Substitutions in a minibinder against the outer membrane lipoprotein Blc

The target is the outer membrane lipoprotein Blc from Alphaproteobacteria.

Target sequence: MLKRFILSAAALAGAALSPALATPAAAAPAGPRIELTQMMGRWYEVARIPNQLQKGCQAGASDWTRAGDGFAVVQSCHKGAPDGPVTEWKARARSMDPATNSIFKMSFFGGLVTREYRVLDHRPEQGWLILSTDDGKYLWLMSQKPTLTAAVRAQALARIKQLGFDVGRLEFPLPARS

Starting binder sequence: MEFLGFEKAPDYVVVLYRSDKTGKPLVIFFDSPDDKDPFAGEADLFPEEEVEEAKRLAREELKRRQ

Modelled complex:
């Protein structure tokens, strides 16, 4: 007399028909855990996915200073050359997730425009981080120094590729002359 | 479209509108006060007709302030 297994006979057919369209966007990898003090100071744009606002921008940087419960951010750009005319864009940044500080709400034009930015990776020992828009459409490789060594840059670019970005789309602004 | 704001600097002009179709801010950038060919920030998020209308309105706004 054979004992009945509790047959989940329907489970095998259901597994074969898993909705392939149920995976619209892979969840972004968990961001790094960042102390807010690590964001302070000047960050240089070493590489970026092109965007129209920064067309022809060289020696790009953002200056992060504490303001209230967040940061005042001044993003600067030299048009056409590292010593070209300077454009500055002011923003406010606030951490959306205090447990990691890897998601920032950026506010522009007195709060009329807001965007979510994500720190996708942060390597303080190498002095760089990867910042992206929440839709993954734009990306910046930010450094605490105007340039990265060839070895460190290669590791950062490999990480950008690993995160699913097309490194062939990257542009490399000329650094500030010093 | 609702006018939200205007910002002029020596090296750029920004004009802001509220998109009627999306309710979101539609931002028009000029690379200088003399630029004749502005662009819309995040243009692909807005209907093409709104983007072109916003550029037209922004050129008029900039002209009036010169």
């Amino acid at each position: 007399m054979l004992k009945r297994f509790i047959l989940s006979a329907a489970a095998l057919a259901g597994a074969a028909l898993s909705p392939a369209l149920a995976t619209p966007a892979a969840a972004a990898p968990a961001g790094p855990r960042i102390e807010l003090t690590q964001m302070m100071g000047r960050w240089y744009e070493v590489a970026r996915i092109p965007n129209q606002l920064q067309k022809g921008c060289q020696a790009g940087a953002s200056d992060w200073t504490r303001a209230g419960d967040g940061f005042a951010v001044v993003q600067s750009c030299h048009k056409g050359a590292p010593d070209g005319p300077v454009t500055e864009w002011k923003a406010r940044a606030r951490s959306m997730d205090p447990a990691t500080n890897s998601i920032f709400k950026m506010s522009f034009f007195g709060g009329l425009v807001t965007r979510e930015y994500r720190v996708l990776d942060h390597r303080p020992e190498q002095g760089w981080l990867i910042l992206s828009t929440d839709d993954g459409k734009y990306l910046w490789l930010m450094s605490q120094k105007p340039t990265l060594t060839a070895a460190v840059r290669a590791q950062a670019l490999a990480r950008i590729k690993q995160l699913g970005f097309d490194v062939g789309r990257l542009e490399f602004p000329l650094p500030a002359r010093s | 479209m609702e006018f939200l704001g205007f910002e002029k600097a020596p090296d750029y002009v920004v004009v802001l509108y509220r998109s009627d179709k999306t309710g979101k801010p539609l931002v028009i950038f000029f690379d200088s006060p003399d630029d004749k060919d502005p662009f819309a920030g995040e243009a692909d998020l807005f209907p093409e007709e709104e983007v072109e209308e916003a550029k037209r309105l922004a050129r008029e706004e900039l002209k009036r302030r010169q």

All structures and changes in binding described here are computational predictions, not laboratory measurements.

Step 1. L16Y + E42Q scores far below the starting design, which remains the baseline. Originally, the binder's strand residue Leu16 rests against target Phe109 and Leu112, and its loop residue Glu42 forms a salt bridge with target Arg115. The variant cannot be placed reliably on the target. Extra bulk at position 16 or the missing charge at 42 could be responsible.

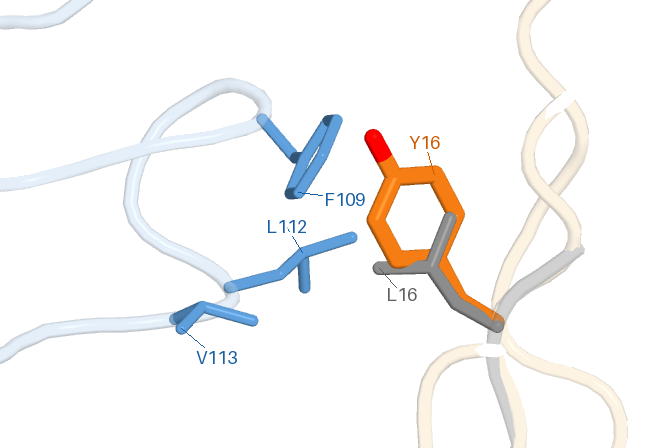
L16Y, overlaid on the earlier pose near target Phe109, Leu112 and Val113, with the old side chain gray, the new one orange and target residues blue. Here and below, any dashes link polar atoms that lie close in one sampled model; a bond that most other predictions lack is treated as absent in the text.

Step 2. F29Y + E42P also ranks far lower and is discarded. Binder Phe29 sits on a strand, against target Leu53, Trp89 and Phe109, and the variant has no dependable pose. Tyrosine may push a hydroxyl into that nonpolar patch, while proline removes the charge facing Arg115 and constrains the loop. Their effects cannot be separated.

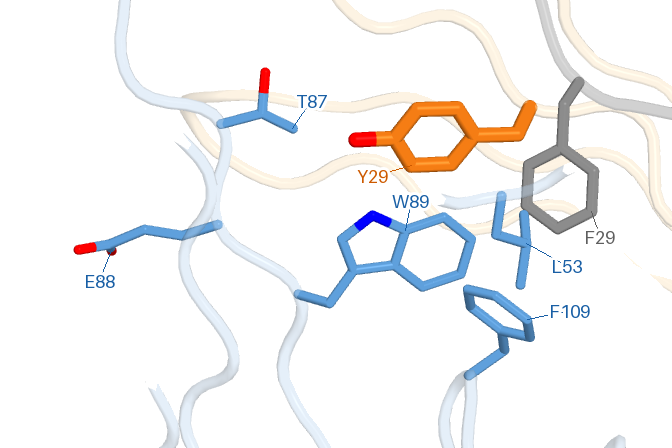
F29Y beside target Leu53, Trp89 and Phe109.

Step 3. G5Y outperforms the baseline in silico and is carried forward. Gly5, on the binder's first strand, has no side chain and no lasting contact with the target. Tyr5 lies against target Phe109 and Leu112, so the gain probably comes from covering more of this hydrophobic surface.

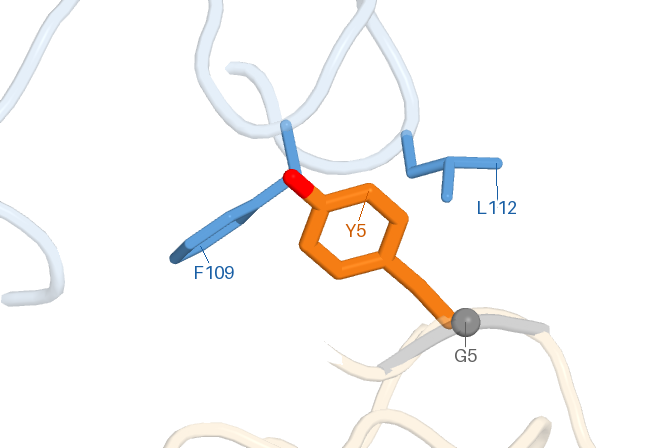
G5Y near target Phe109 and Leu112, with the old binder overlaid on the new pose.

Step 4. With E42F, the design falls far down the ranking, and Glu42 stays. Phenylalanine still touches target Arg115 but cannot form a salt bridge. The binder shifts, and its Tyr12 loses contact with target Thr87. This single substitution suggests that nonpolar contact is a poor replacement for charge pairing here.

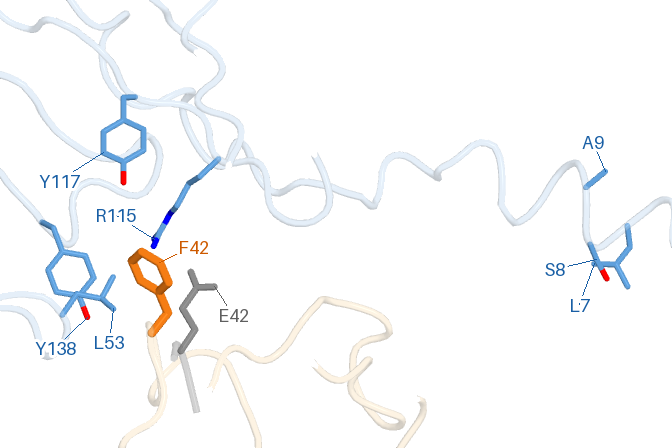
E42F among target Leu53, Arg115, Tyr117 and Tyr138.

Step 5. F39E scores below the baseline and is dropped. Phe39, in a binder loop, leans on target Lys3, Gln52 and Leu53. Glu39 instead meets target Lys55 and forms a salt bridge with it as the pose moves. An exposed ion pair competes with water, which may explain why it fails to repay the lost aromatic packing.

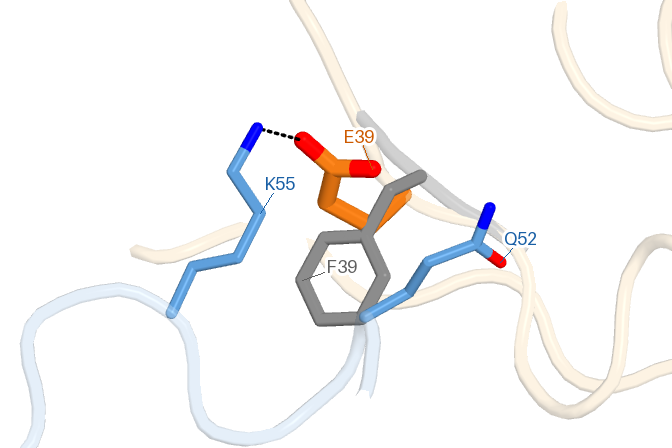
F39E near target Gln52 and Lys55, with the old binder overlaid on the new pose.

Step 6. Y12E underperforms by a wide margin in silico and is set aside. Tyr12, on the binder's second strand, covers target Thr87 and Trp89, whereas the glutamate variant yields no trustworthy arrangement of the complex. Losing the ring may hurt, as may bringing a negative charge near target Glu88.

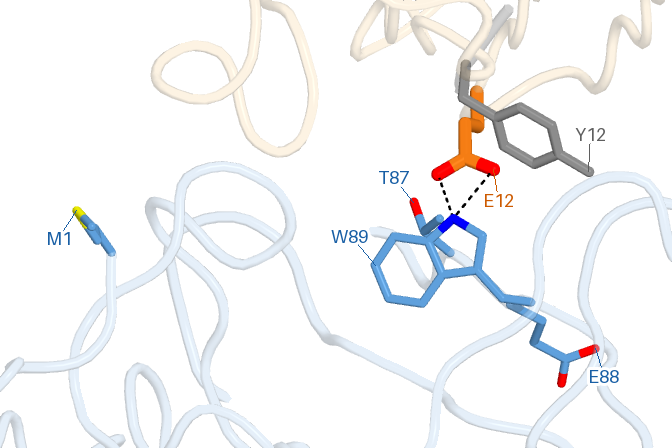
Y12E beside target Thr87, Glu88 and Trp89.

Step 7. Y12R ranks far higher and becomes the baseline. Like tyrosine, arginine lies against target Trp89, but it also hydrogen bonds to Thr87 and to the backbone of Glu88. Binder Asp11 loses its packing against Thr87, though it keeps its hydrogen bond. Arginine's long chain and flat, positive tip seem to suit a site that offers both an aromatic ring and hydrogen bond acceptors.

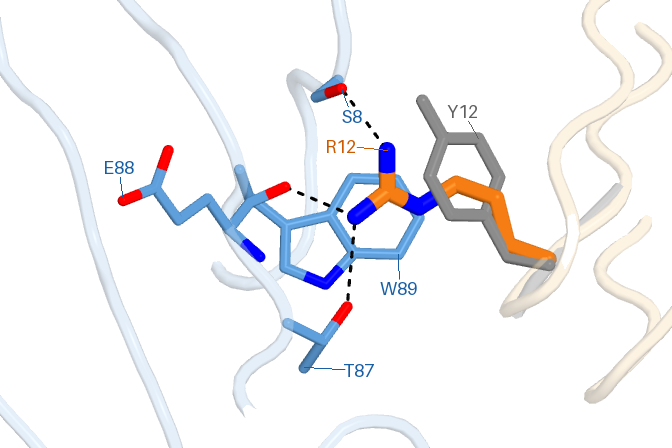
Y12R near target Thr87, Glu88 and Trp89, with the old binder overlaid on the new pose.

Step 8. Y5F + R12Q scores far below the baseline, so neither is kept. Phe5 preserves the contacts with target Phe109 and Leu112. Gln12 touches target Thr87 and Trp89 and hydrogen bonds to the latter, but lacks arginine's bonds to Thr87 and Glu88. In the shifted pose, binder Asp11 gains a backbone hydrogen bond to Thr87, and binder Asp31 gains a backbone hydrogen bond and a salt bridge to target Lys79. However, binder Val14 and Phe29 both leave Trp89. The contacts point toward position 12 as the cause, though the pair does not isolate it.

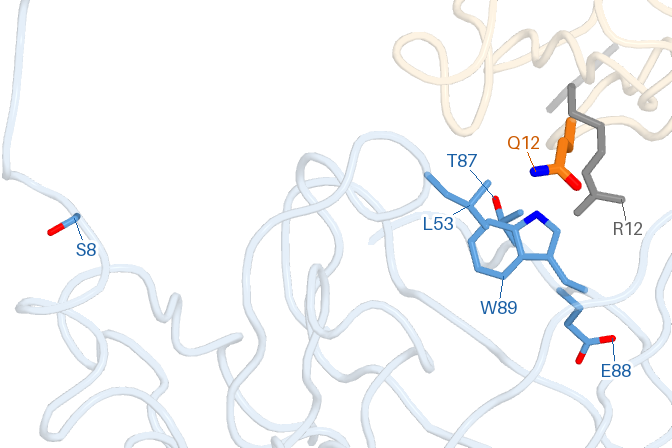
R12Q beside target Thr87, Glu88 and Trp89.

Step 9. D11Y ranks lower, and the baseline is unchanged. The binder's loop residue Asp11 hydrogen bonds to target Thr87. Tyr11 gives that up and settles against target Pro85 as the binder moves. The small polar side chain may help hold the binder in register along this target strand.

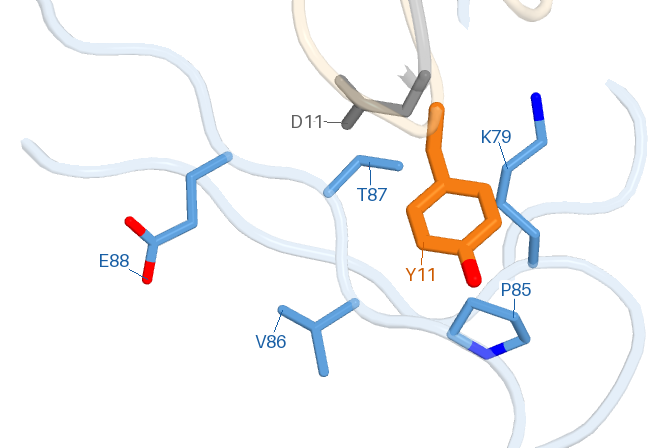
D11Y near target Pro85, Val86 and Thr87.

Step 10. R12Y + L16I underperforms the baseline in silico and is not retained. Tyr12 rests on target Thr87 and Trp89 without arginine's hydrogen bonds, while Ile16 keeps target Phe109 but loses Leu112. The pose shifts, and binder Asp11 regains its packing against Thr87. Undoing step 7 probably contributes to the drop, leaving the effect of isoleucine uncertain.

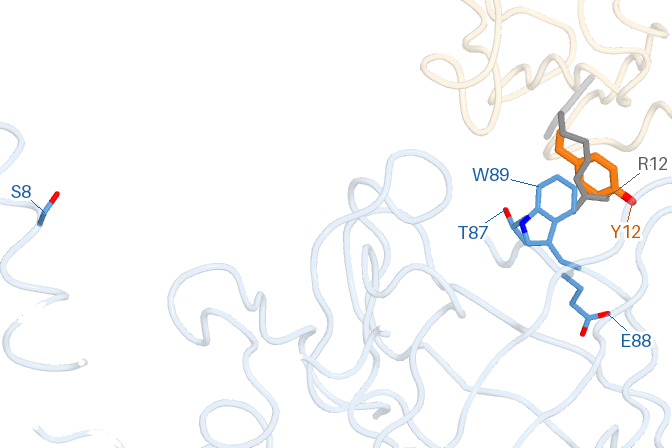
R12Y beside target Thr87, Glu88 and Trp89.

Step 11. Y5E scores below the baseline, so Tyr5 remains. In an altered pose, Glu5 still reaches target Leu112 but no longer meets Phe109. Together with step 3, this suggests that the hydrophobic patch prefers a broad ring to either glycine or a charged side chain.

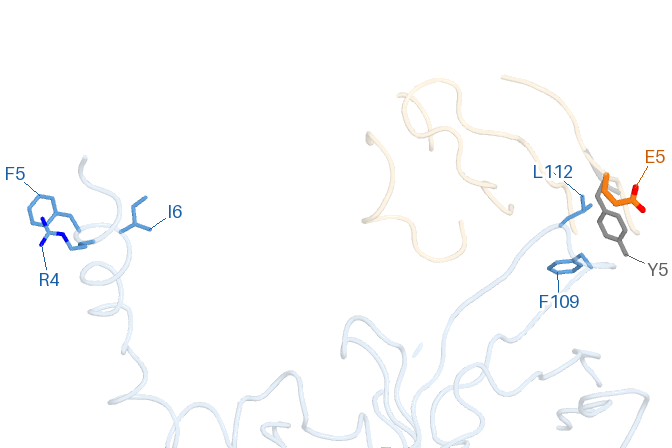
Y5E near target Phe109 and Leu112.

Step 12. E42D + D44Y ranks higher, and both substitutions join the baseline. The shorter Asp42 maintains the salt bridge with target Arg115. In the same binder loop, Tyr44 trades aspartate's salt bridge with target Lys137 for packing against Lys137 and Tyr138 and hydrogen bonds to Arg115 and Asp135. The pose adjusts, bringing binder Leu16 against target Val113 as well. Tyrosine's ring and hydroxyl plausibly suit this mixed surface, but neither substitution is tested alone.

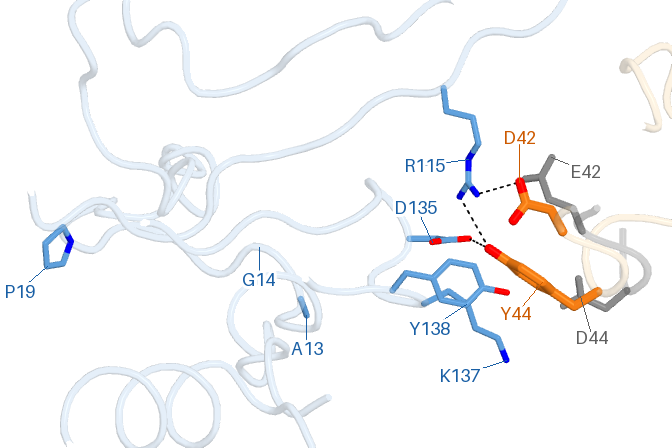
E42D + D44Y among target Arg115, Asp135, Lys137 and Tyr138.

Step 13. R12Y + Y44D lands far below the baseline, which stands. Tyr12 touches only target Trp89, and the hydrogen bonds of Arg12 disappear. Asp44 recovers its salt bridge with target Lys137 but lacks tyrosine's contacts with Arg115, Asp135 and Tyr138, and binder Leu16 loses target Val113. The result fits a useful role for Tyr44, although removing Arg12 could explain much of it.

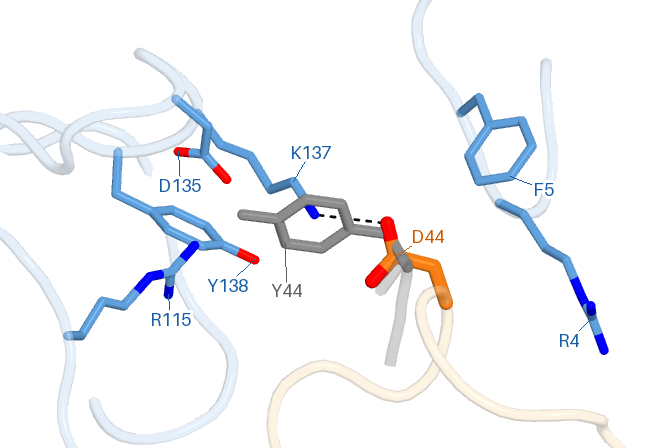
Y44D among target Arg115, Asp135, Lys137 and Tyr138.

Step 14. E7K ranks lower and is left out. Glu7, on the binder's first strand, only grazes target Phe109, and Lys7 makes no persistent contact with the target. The contacts do not explain the decline.

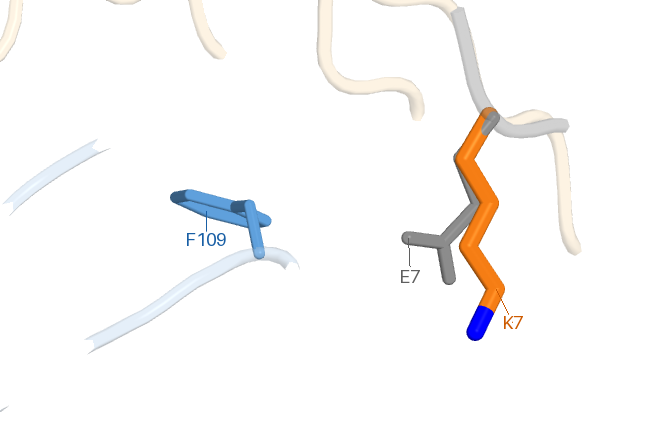
E7K near target Phe109.

Step 15. V27T scores about level with the baseline, which keeps Val27. Both side chains touch target Phe109 from the binder's third strand. Threonine has nearly the same branched shape as valine, which probably lets it preserve the contact despite its hydroxyl.

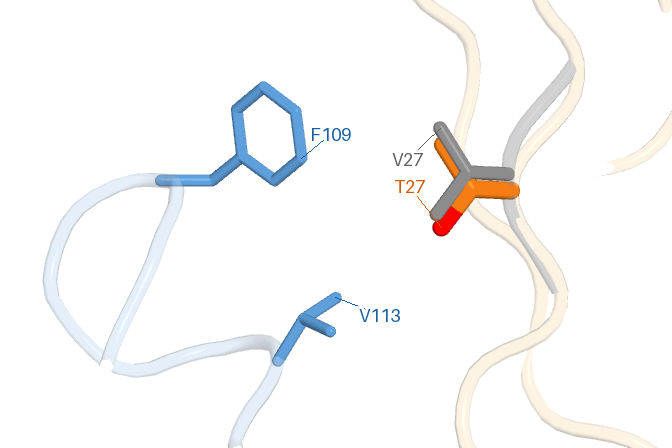
V27T near target Phe109 and Val113.

Step 16. R12Y + P25A underperforms heavily in silico and is discarded. In the baseline, Arg12 engages target Thr87, Glu88 and Trp89, while Pro25, on the binder's third strand, sits against target Val113. No reliable pose emerges for the variant. Losing arginine is a likely contributor, so the importance of proline remains unresolved.

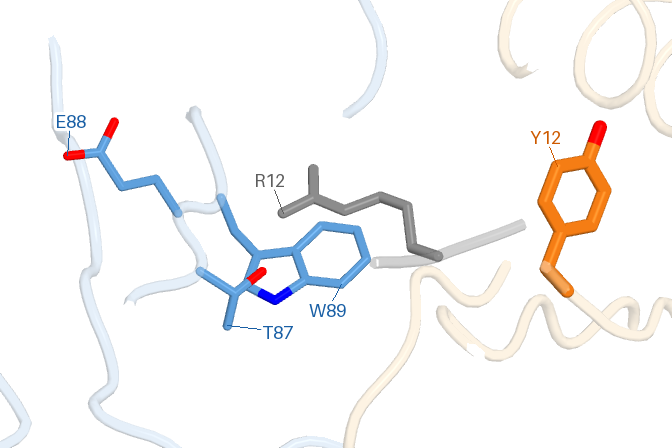
R12Y, overlaid on the earlier pose beside target Thr87, Glu88 and Trp89.

The best design overall is the baseline from step 12, carrying G5Y + Y12R + E42D + D44Y. It ranks far higher than the starting design, and its interface is predicted with confidence.

Final binder sequence: MEFLYFEKAPDRVVVLYRSDKTGKPLVIFFDSPDDKDPFAGDAYLFPEEEVEEAKRLAREELKRRQ

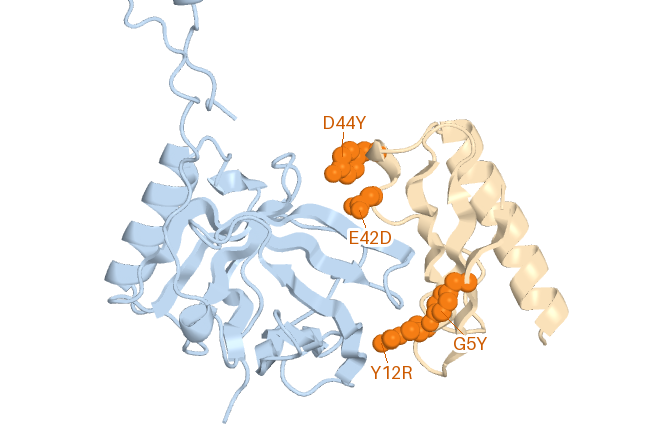
The final complex, with the target pale blue, the binder pale orange and the side chains that differ from the start as orange spheres.

The predictions favor a binder whose strands cover the target's hydrophobic surface at Leu53, Trp89, Phe109, Leu112 and Val113. Binder Val14, Leu16, Pro25, Val27 and Phe29 supply much of this cover, with threonine tolerated at 27. An aromatic ring at position 5 extends it over target Phe109 and Leu112, and binder Phe39 adds contact with target Gln52 and Leu53.

Around that surface, the predictions favor specific polar partners. Arginine at binder position 12 brings the largest predicted gain, lying against target Trp89 while hydrogen bonding to Thr87 and the Glu88 backbone, with binder Asp11 also bonding to Thr87. Target Arg115 appears to want an acidic residue at binder position 42. The preferred combination is Asp42 with Tyr44, whose side chain engages target Arg115, Asp135, Lys137 and Tyr138.

The predictions argue against glutamate at binder positions 5, 12 and 39, lysine at 7, tyrosine at 11, phenylalanine at 42, and giving up Arg12. Substitutions at 16, 25 and 29 appear only in pairs, so their individual costs are unknown. On this target, a new salt bridge is not expected to improve binding reliably when it comes at the expense of aromatic packing.